Substitutions in a minibinder against a bacterial carrier domain

The surface this binder covers is a mostly helical face of a bacterial carrier domain-containing protein, where hydrophobic side chains lie among acidic and other polar ones, with loops alongside. The binder is a helical miniprotein of 92 residues. All structures and binding outcomes here are computed, not measured.

Target sequence: MESFERELLELICTTCNLTDVDMDKVASNDPLIGPESPLGTDSLDALEIAVTIQQKYGVRMDSENTSRIVLQSLATLAEYIKKNEPVCN

Starting binder sequence: SMMADEMIRLQQQVVRALENGESTDGPLAKLREIAERADESDPILADLVELYRGMARFKESTAGQDDPKIAKLAAYYFKIDIGPTEEKRRRQ

Predicted structure:
């Protein structure tokens, strides 16, 4: 797992108050949301993650389709943020 | 129960308000009052109270930010949770 993906996982765990997650057992391509996710997150968690990511990184995650695609895994989320994060001068 | 039916109605009002860019303060205040009295040993009431808490957290985290696209996204996710709970209620 890359260090940025680990940072995002920590943010997600803090945001969703997930205290029982073994971060070393979460893979980059594991589902982030739903019953197959090692995080045990649901649709309310998905909304909360999307709002937090948009606020923290300045990326757009405010449509159903975009949020669902981006939140598939740590890998998809990290790639999206790196690609879409604004450049401040 | 009549309590569960009222909570579902109010949560549907929150969704409609979010879709229409209207205030959620009225239905959320009523939901808060009901949630304080709800017996969460009833699994339907427990689900409804948990959904209300999610709605309240959303309102707190977006306070002072009028973003209609985020509001419509919230309405979409809240509808996903209301549907299964309403269906469980109907099947009783």
């Amino acid at each position: 797992m890359e260090s940025f993906e680990r940072e995002l996982l920590e943010l997600i765990c803090t945001t969703c108050n997930l205290t029982d997650v073994d971060m070393d057992k979460v893979a980059s391509n594991d589902p982030l949301i739903g019953p197959e996710s090692p995080l045990g997150t649901d649709s309310l968690d998905a909304l909360e993650i999307a709002v937090t990511i948009q606020q923290k990184y300045g990326v757009r995650m405010d449509s159903e389709n975009t949020s669902r695609i981006v939140l598939q895994s740590l890998a998809t989320l990290a790639e999206y943020i790196k690609k879409n994060e604004p450049v401040c001068n | 129960s009549m309590m569960a039916d009222e909570m579902i109605r109010l949560q549907q009002q929150v969704v409609r308000a979010l879709e229409n860019g209207e205030s959620t303060d009225g239905p959320l205040a009523k939901l808060r009052e009901i949630a304080e009295r709800a017996d969460e040993s009833d699994p339907i009431l427990a689900d409804l109270v948990e959904l209300y808490r999610g709605m309240a957290r959303f309102k707190e985290s977006t306070a002072g930010q009028d973003d209609p696209k985020i509001a419509k996204l919230a309405a979409y996710y809240f509808k996903i949770d209301i549907g299964p709970t309403e269906e469980k209620r109907r099947r009783q």

Each mutant is built on, and compared with, the parent sequence, meaning the best design so far. Substitutions are always in the binder.

Q: Is E50R, in helix 3, favourable or unfavourable for binding?

A: Strongly favourable, by prediction. The starting binder cannot be placed reliably on the target, whereas in this mutant R50 forms salt bridges with target D42 and D45 and rests against L44. A glutamate here would face both aspartates, so the likely benefit is trading charge repulsion for a side chain that can bond with the acidic patch. E50R enters the parent sequence.

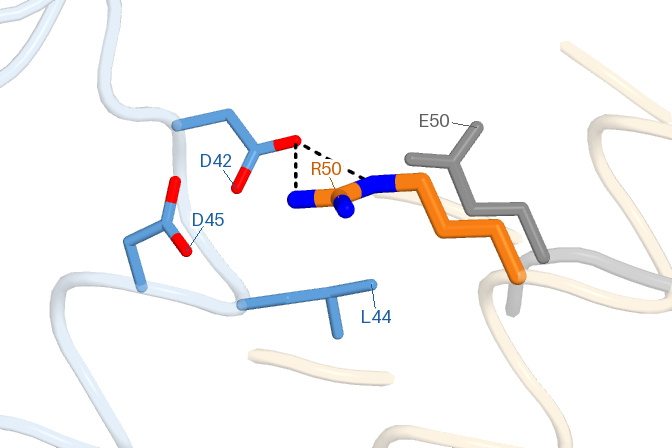
E50R, with the old side chain in gray, the new one in orange, and target D42, L44 and D45 in blue. Here and below, any dashes link polar atoms that lie close in one sampled model; a bond that most other predictions lack is treated as absent in the text.

Q: Does S61R+K69A, in helices 3 and 4, affect how the binder binds the target?

A: It seems to: predicted binding improves. S61 offers only a backbone hydrogen bond to target Q55. R61 keeps it, lies across target V51 and T52, forms a salt bridge with E48, and hydrogen-bonds to T52 and the E48 backbone. Position 69 touches target D62 as either lysine or alanine, while binder L73 loses contact with target L47. The longer reach at 61 is a plausible contributor, but neither substitution is tested alone. Both are carried forward.

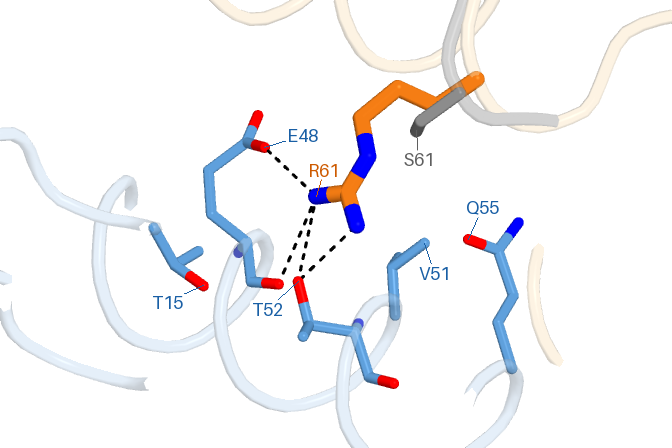
S61R among target T15, E48, V51, T52 and Q55.

Q: Say the binder carries Q65M+I70L. Gain, loss, or no real change in binding?

A: No real change is predicted. In the loop between helices 3 and 4, Q65 grazes target Q55, and M65 only brushes Q54 and Q55. In helix 4, leucine meets target V51 just as the similarly hydrophobic I70 does. Binder Y77 adds packing against target S67, to no evident benefit. The parent sequence stays.

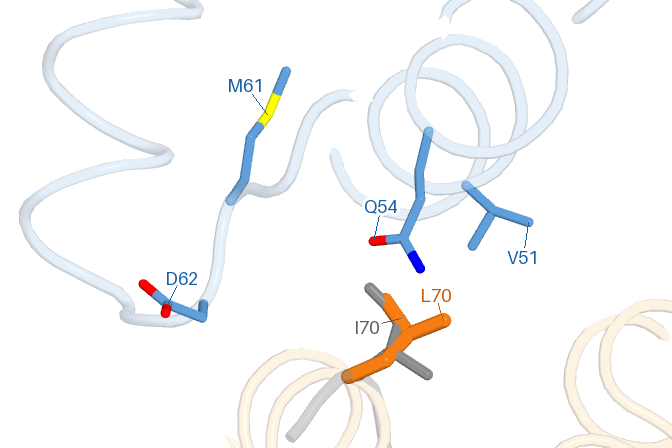
I70L near target V51, Q54, M61 and D62.

Q: Does the R50Y mutant enhance binding to the target?

A: No, modelled binding is essentially unaltered. Tyrosine gives up the salt bridges to target D42 and D45, but hydrogen-bonds to D42 and lies against both D42 and L44. Binder D81 loses its contact with target L44. A positive charge at 50 thus appears dispensable when a neutral side chain can engage the same patch. R50 is retained.

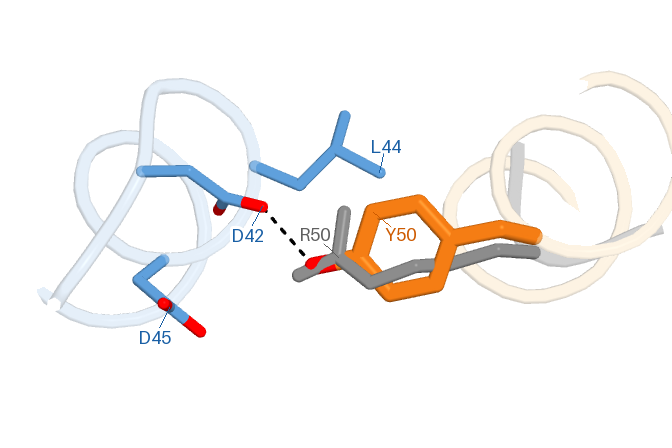
R50Y beside target D42, L44 and D45.

Q: Does Y77E, in helix 4, leave the binder's affinity intact?

A: No, predicted affinity drops. Y77 nestles against target S43, A46 and L47 and hydrogen-bonds to S67. Glutamate keeps the L47 and S67 contacts and adds a salt bridge to target R68, but no longer covers S43 or A46. Binder L73 also regains target L47. The ring's fit seems to be worth more than these additions, and Y77 stays.

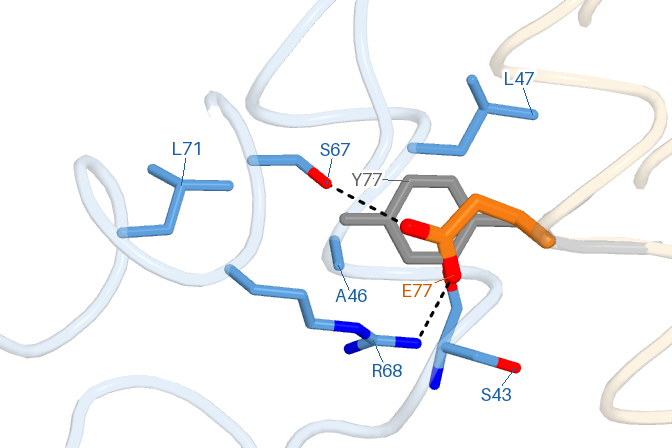
Y77E with target S43, A46, L47, S67 and R68.

Q: If L51M+F78N goes into the binder, is the complex more or less stable?

A: Far less stable, according to the prediction. In the parent sequence, L51 on helix 3 touches target L44, and F78 on helix 4 covers L44 and L47. The mutant has no trustworthy bound arrangement, so its contacts cannot be read. A small polar amide would be a poor partner for those leucines, but the blame cannot be divided between the substitutions. Neither is kept.

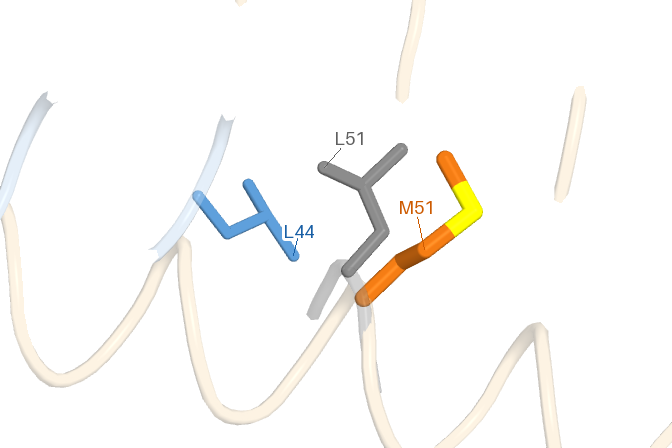
L51M near target L44, with the mutant superimposed on the pose of the parent sequence.

Q: State whether L73Y, in helix 4, is favourable or unfavourable for binding.

A: It is computed to be very unfavourable. L73 lies along target D62, S63, E64 and S67. Tyrosine loses D62 and E64, reaches L47 and hydrogen-bonds to S67, while binder Y77 loses its own hydrogen bond to that serine. The bulkier ring may fit this stretch poorly and compete with its neighbour. The parent sequence keeps L73.

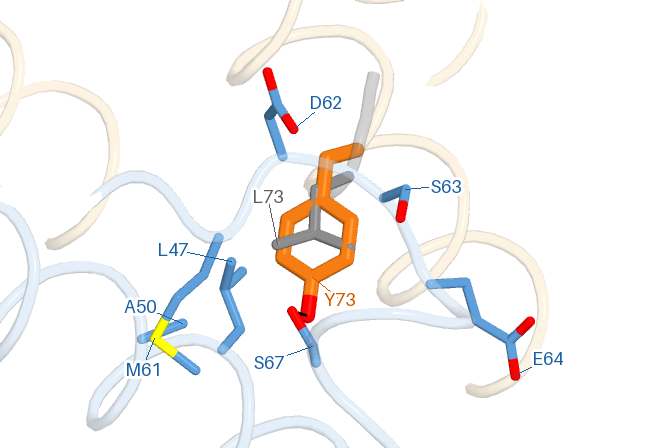
L73Y among target L47, D62, S63, E64 and S67.

Q: Does Y77H have any effect on binding?

A: It doesn't appear to in the prediction. Histidine loses tyrosine's contact with target A46 and its hydrogen bond to S67, but still meets L47 and hydrogen-bonds to both the side chain and backbone of S43. A polar ring that engages target S43 and L47 may be what this position needs, which glutamate does not supply. Y77 remains.

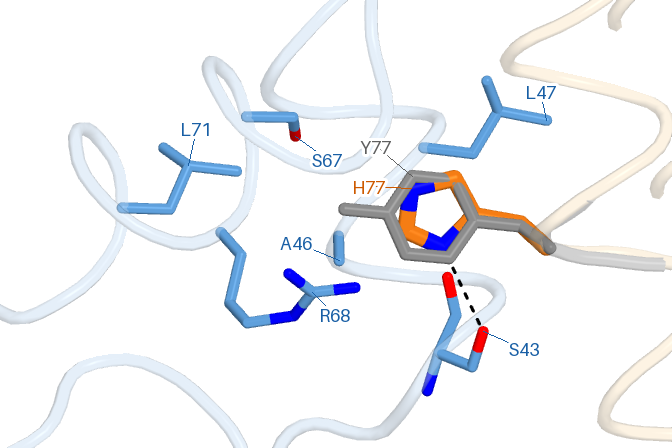
Y77H with target S43, A46, L47 and S67.

Q: Suppose D81A goes into helix 4. Gain, loss, or no real change in binding?

A: A predicted gain. D81 touches target L44 but also holds its negative charge close to target D42. Alanine preserves the L44 contact without the charge, and binder Y77 picks up packing against target S67. Relief of repulsion is the likely reason, at the same acidic patch that binder position 50 faces. D81A joins the parent sequence.

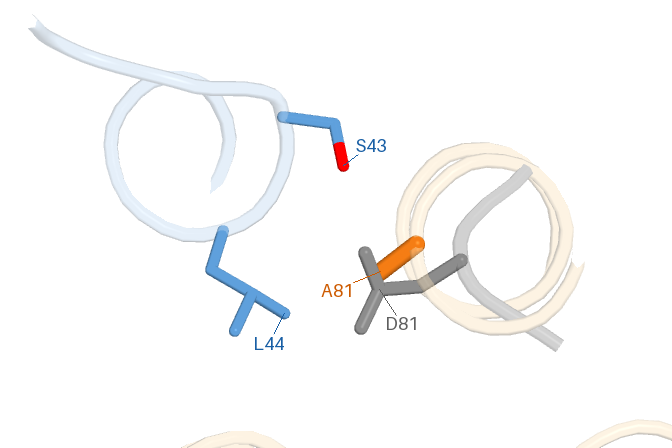
D81A next to target S43 and L44.

Q: Does Q65A enhance binding of the binder to the target?

A: No, computed binding is about the same. Glutamine makes only glancing contact with target Q55, and alanine has no consistent partner at all. Trimming the side chain at no clear cost suggests that it contributes little. The substitution is not carried forward.

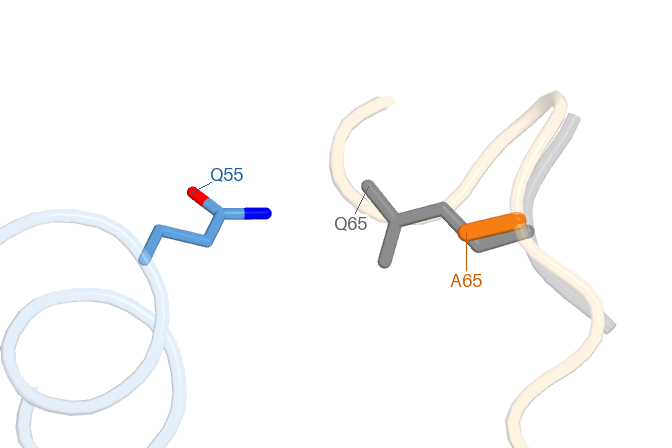
Q65A near target Q55.

Q: Does R61D+L73T leave binding affinity intact?

A: No, affinity is expected to fall. D61 retains only the backbone hydrogen bond to target Q55, losing arginine's contacts with E48, V51 and T52. T73 hydrogen-bonds to the backbone of target D62 but gives up leucine's packing along D62, S63 and S67. Both shorter side chains cover less of the target, and aspartate brings negative charge toward an acidic surface, so either could be responsible. The parent sequence is unchanged.

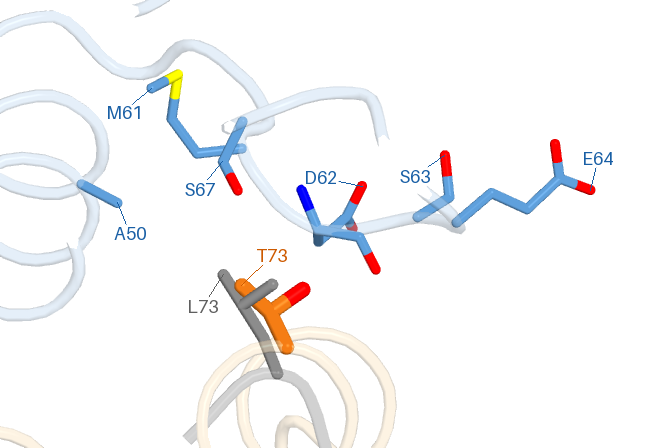
L73T alongside target D62, S63, E64 and S67.

Q: With L51I in the binder, is the complex more or less stable?

A: More stable, as modelled. Leucine sits against target L44, whereas isoleucine only skims it, so the contacts do not explain the improvement. Isoleucine branches closer to the backbone and might alter packing within the binder, but that is conjecture. L51I becomes part of the parent sequence.

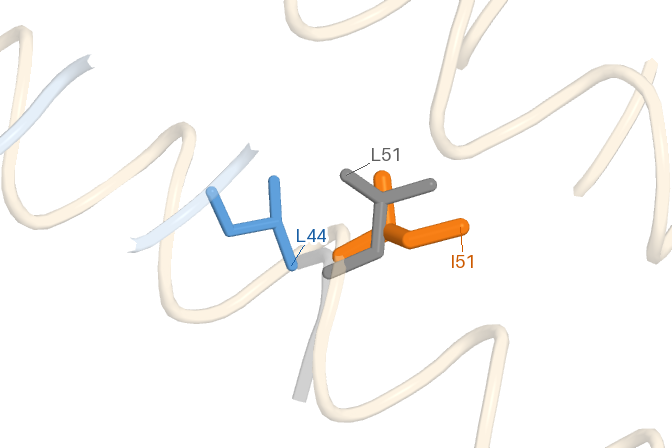
L51I beside target L44.

Q: Is Q65S+D67E, in the binder's loop, favourable or unfavourable for binding?

A: Neither; the prediction looks neutral. Serine loses the faint contact with target Q55. E67 lacks the hydrogen bond that D67 makes to target Q54, but keeps the salt bridge with R60 and remains near the like-charged D62. The similar balance of charges may be why little changes. Neither substitution is adopted.

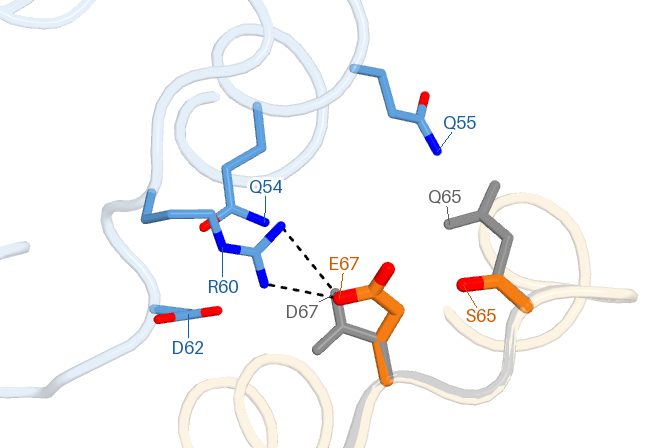
Q65S+D67E with target Q54, Q55, R60 and D62.

Q: Does Q65E affect how the binder holds the target?

A: Apparently not: predicted binding stays level. Glutamate, like glutamine, only just reaches target Q55. An added negative charge is presumably tolerated because this position sits at the rim of the interface and meets none of the target's acidic residues. Q65 stays in the parent sequence.

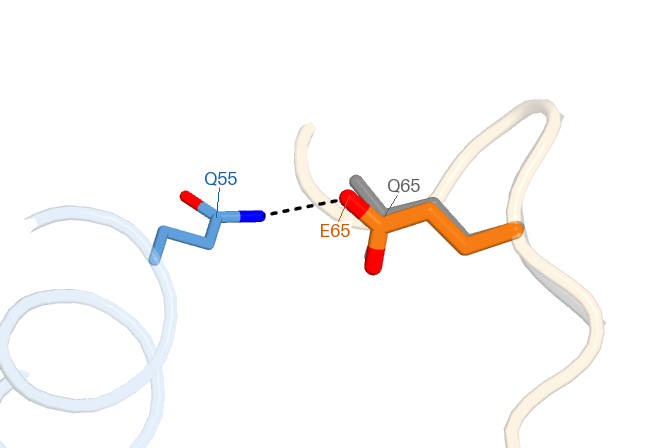
Q65E next to target Q55.

Q: Say R50Y is made in the present parent sequence, which includes I51 and A81. Gain, loss, or no real change?

A: No real change in computed binding. Tyrosine again replaces the salt bridges to target D42 and D45 with a hydrogen bond and packing at D42, while holding on to L44. Elsewhere, binder I70 loses contact with target D62, and binder D67 no longer sits close to that like charge. Arginine and tyrosine perform alike in both backgrounds, and R50 remains.

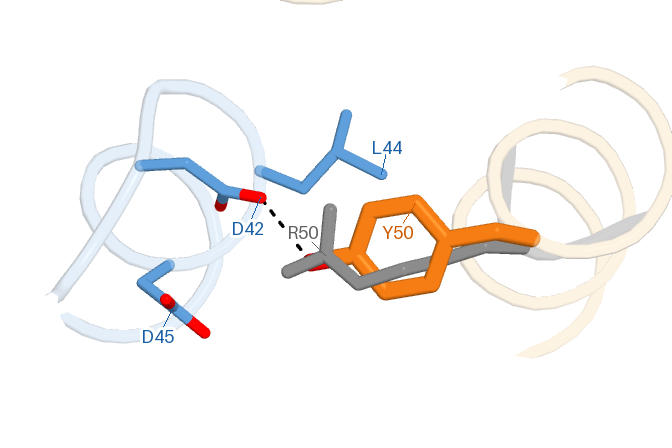
R50Y facing target D42, L44 and D45.

Q: Does the R61M mutant bind the target more tightly?

A: No, binding is predicted to be much the same. Methionine gives up the salt bridge and hydrogen bonds to target E48 and T52, yet still lies across E48, V51 and T52 and keeps the backbone hydrogen bond to Q55. Binder L73 gains contact with target L47, and binder R57 loses its packing against target E48. Length and surface coverage therefore seem to matter more than positive charge at 61. R61 is retained.

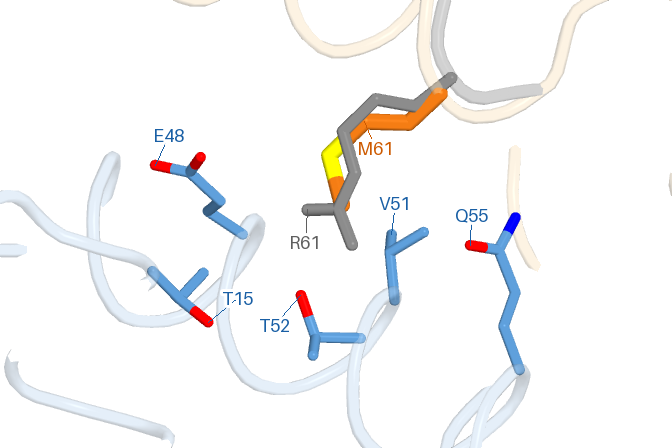
R61M among target T15, E48, V51, T52 and Q55.

Q: Is affinity preserved with A69E?

A: Yes, modelled affinity is intact. Alanine and glutamate both rest against target D62. Two acidic residues might be expected to repel, but no close approach of their charges is seen, perhaps because the glutamate can point its tip toward solvent. The parent sequence keeps A69.

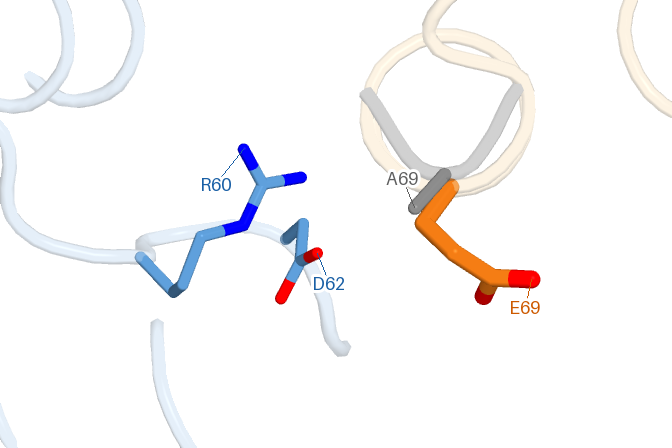
A69E near target R60 and D62.

Q: If I80Y goes into helix 4, is the complex more or less stable?

A: The complex is predicted to be less stable. I80 fits against target S43, which tyrosine hardly reaches despite its size. The rigid ring may be unable to settle where the compact, branched side chain does. I80 stays.

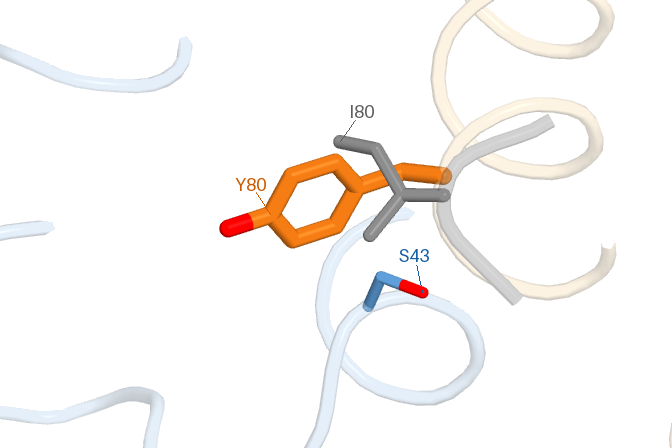
I80Y beside target S43.

The best design overall carries E50R+L51I+S61R+K69A+D81A. Its interface is modelled with confidence, and its predicted binding is far better than that of the starting binder.

Final binder sequence: SMMADEMIRLQQQVVRALENGESTDGPLAKLREIAERADESDPILADLVRIYRGMARFKERTAGQDDPAIAKLAAYYFKIAIGPTEEKRRRQ

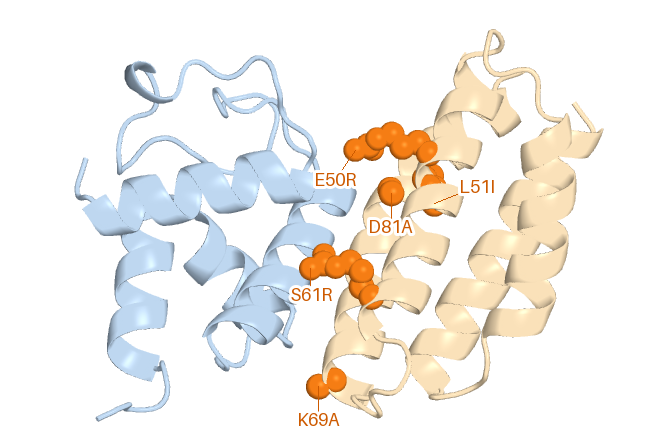
The whole final complex, with the target in pale blue, the binder in pale orange, and the side chains that differ from the start as orange spheres.

For this target, the predictions favour a binder that covers the hydrophobic L44, L47 and V51 while keeping negative charge away from D42 and D45. On helix 3, binder position 50 does well with arginine or tyrosine, either of which bonds to target D42, and position 61 suits a long side chain, arginine or methionine, lying across target E48, V51 and T52. Isoleucine is preferred to leucine at 51, for reasons the contacts leave open.

On helix 4, the predictions favour leucine at 73, a polar ring such as tyrosine or histidine at 77, isoleucine at 80 and a small, uncharged alanine at 81. Binder F58 and F78 cover the hydrophobic centre and binder R57 pairs with target E48, although none of these is tested alone. Binder positions 65 and 69 are permissive, and 67 and 70 accept the conservative substitutions tried. The choices to avoid are acidic residues at 50, 77 and 81, tyrosine at 73 or 80, and the combinations L51M+F78N and R61D+L73T.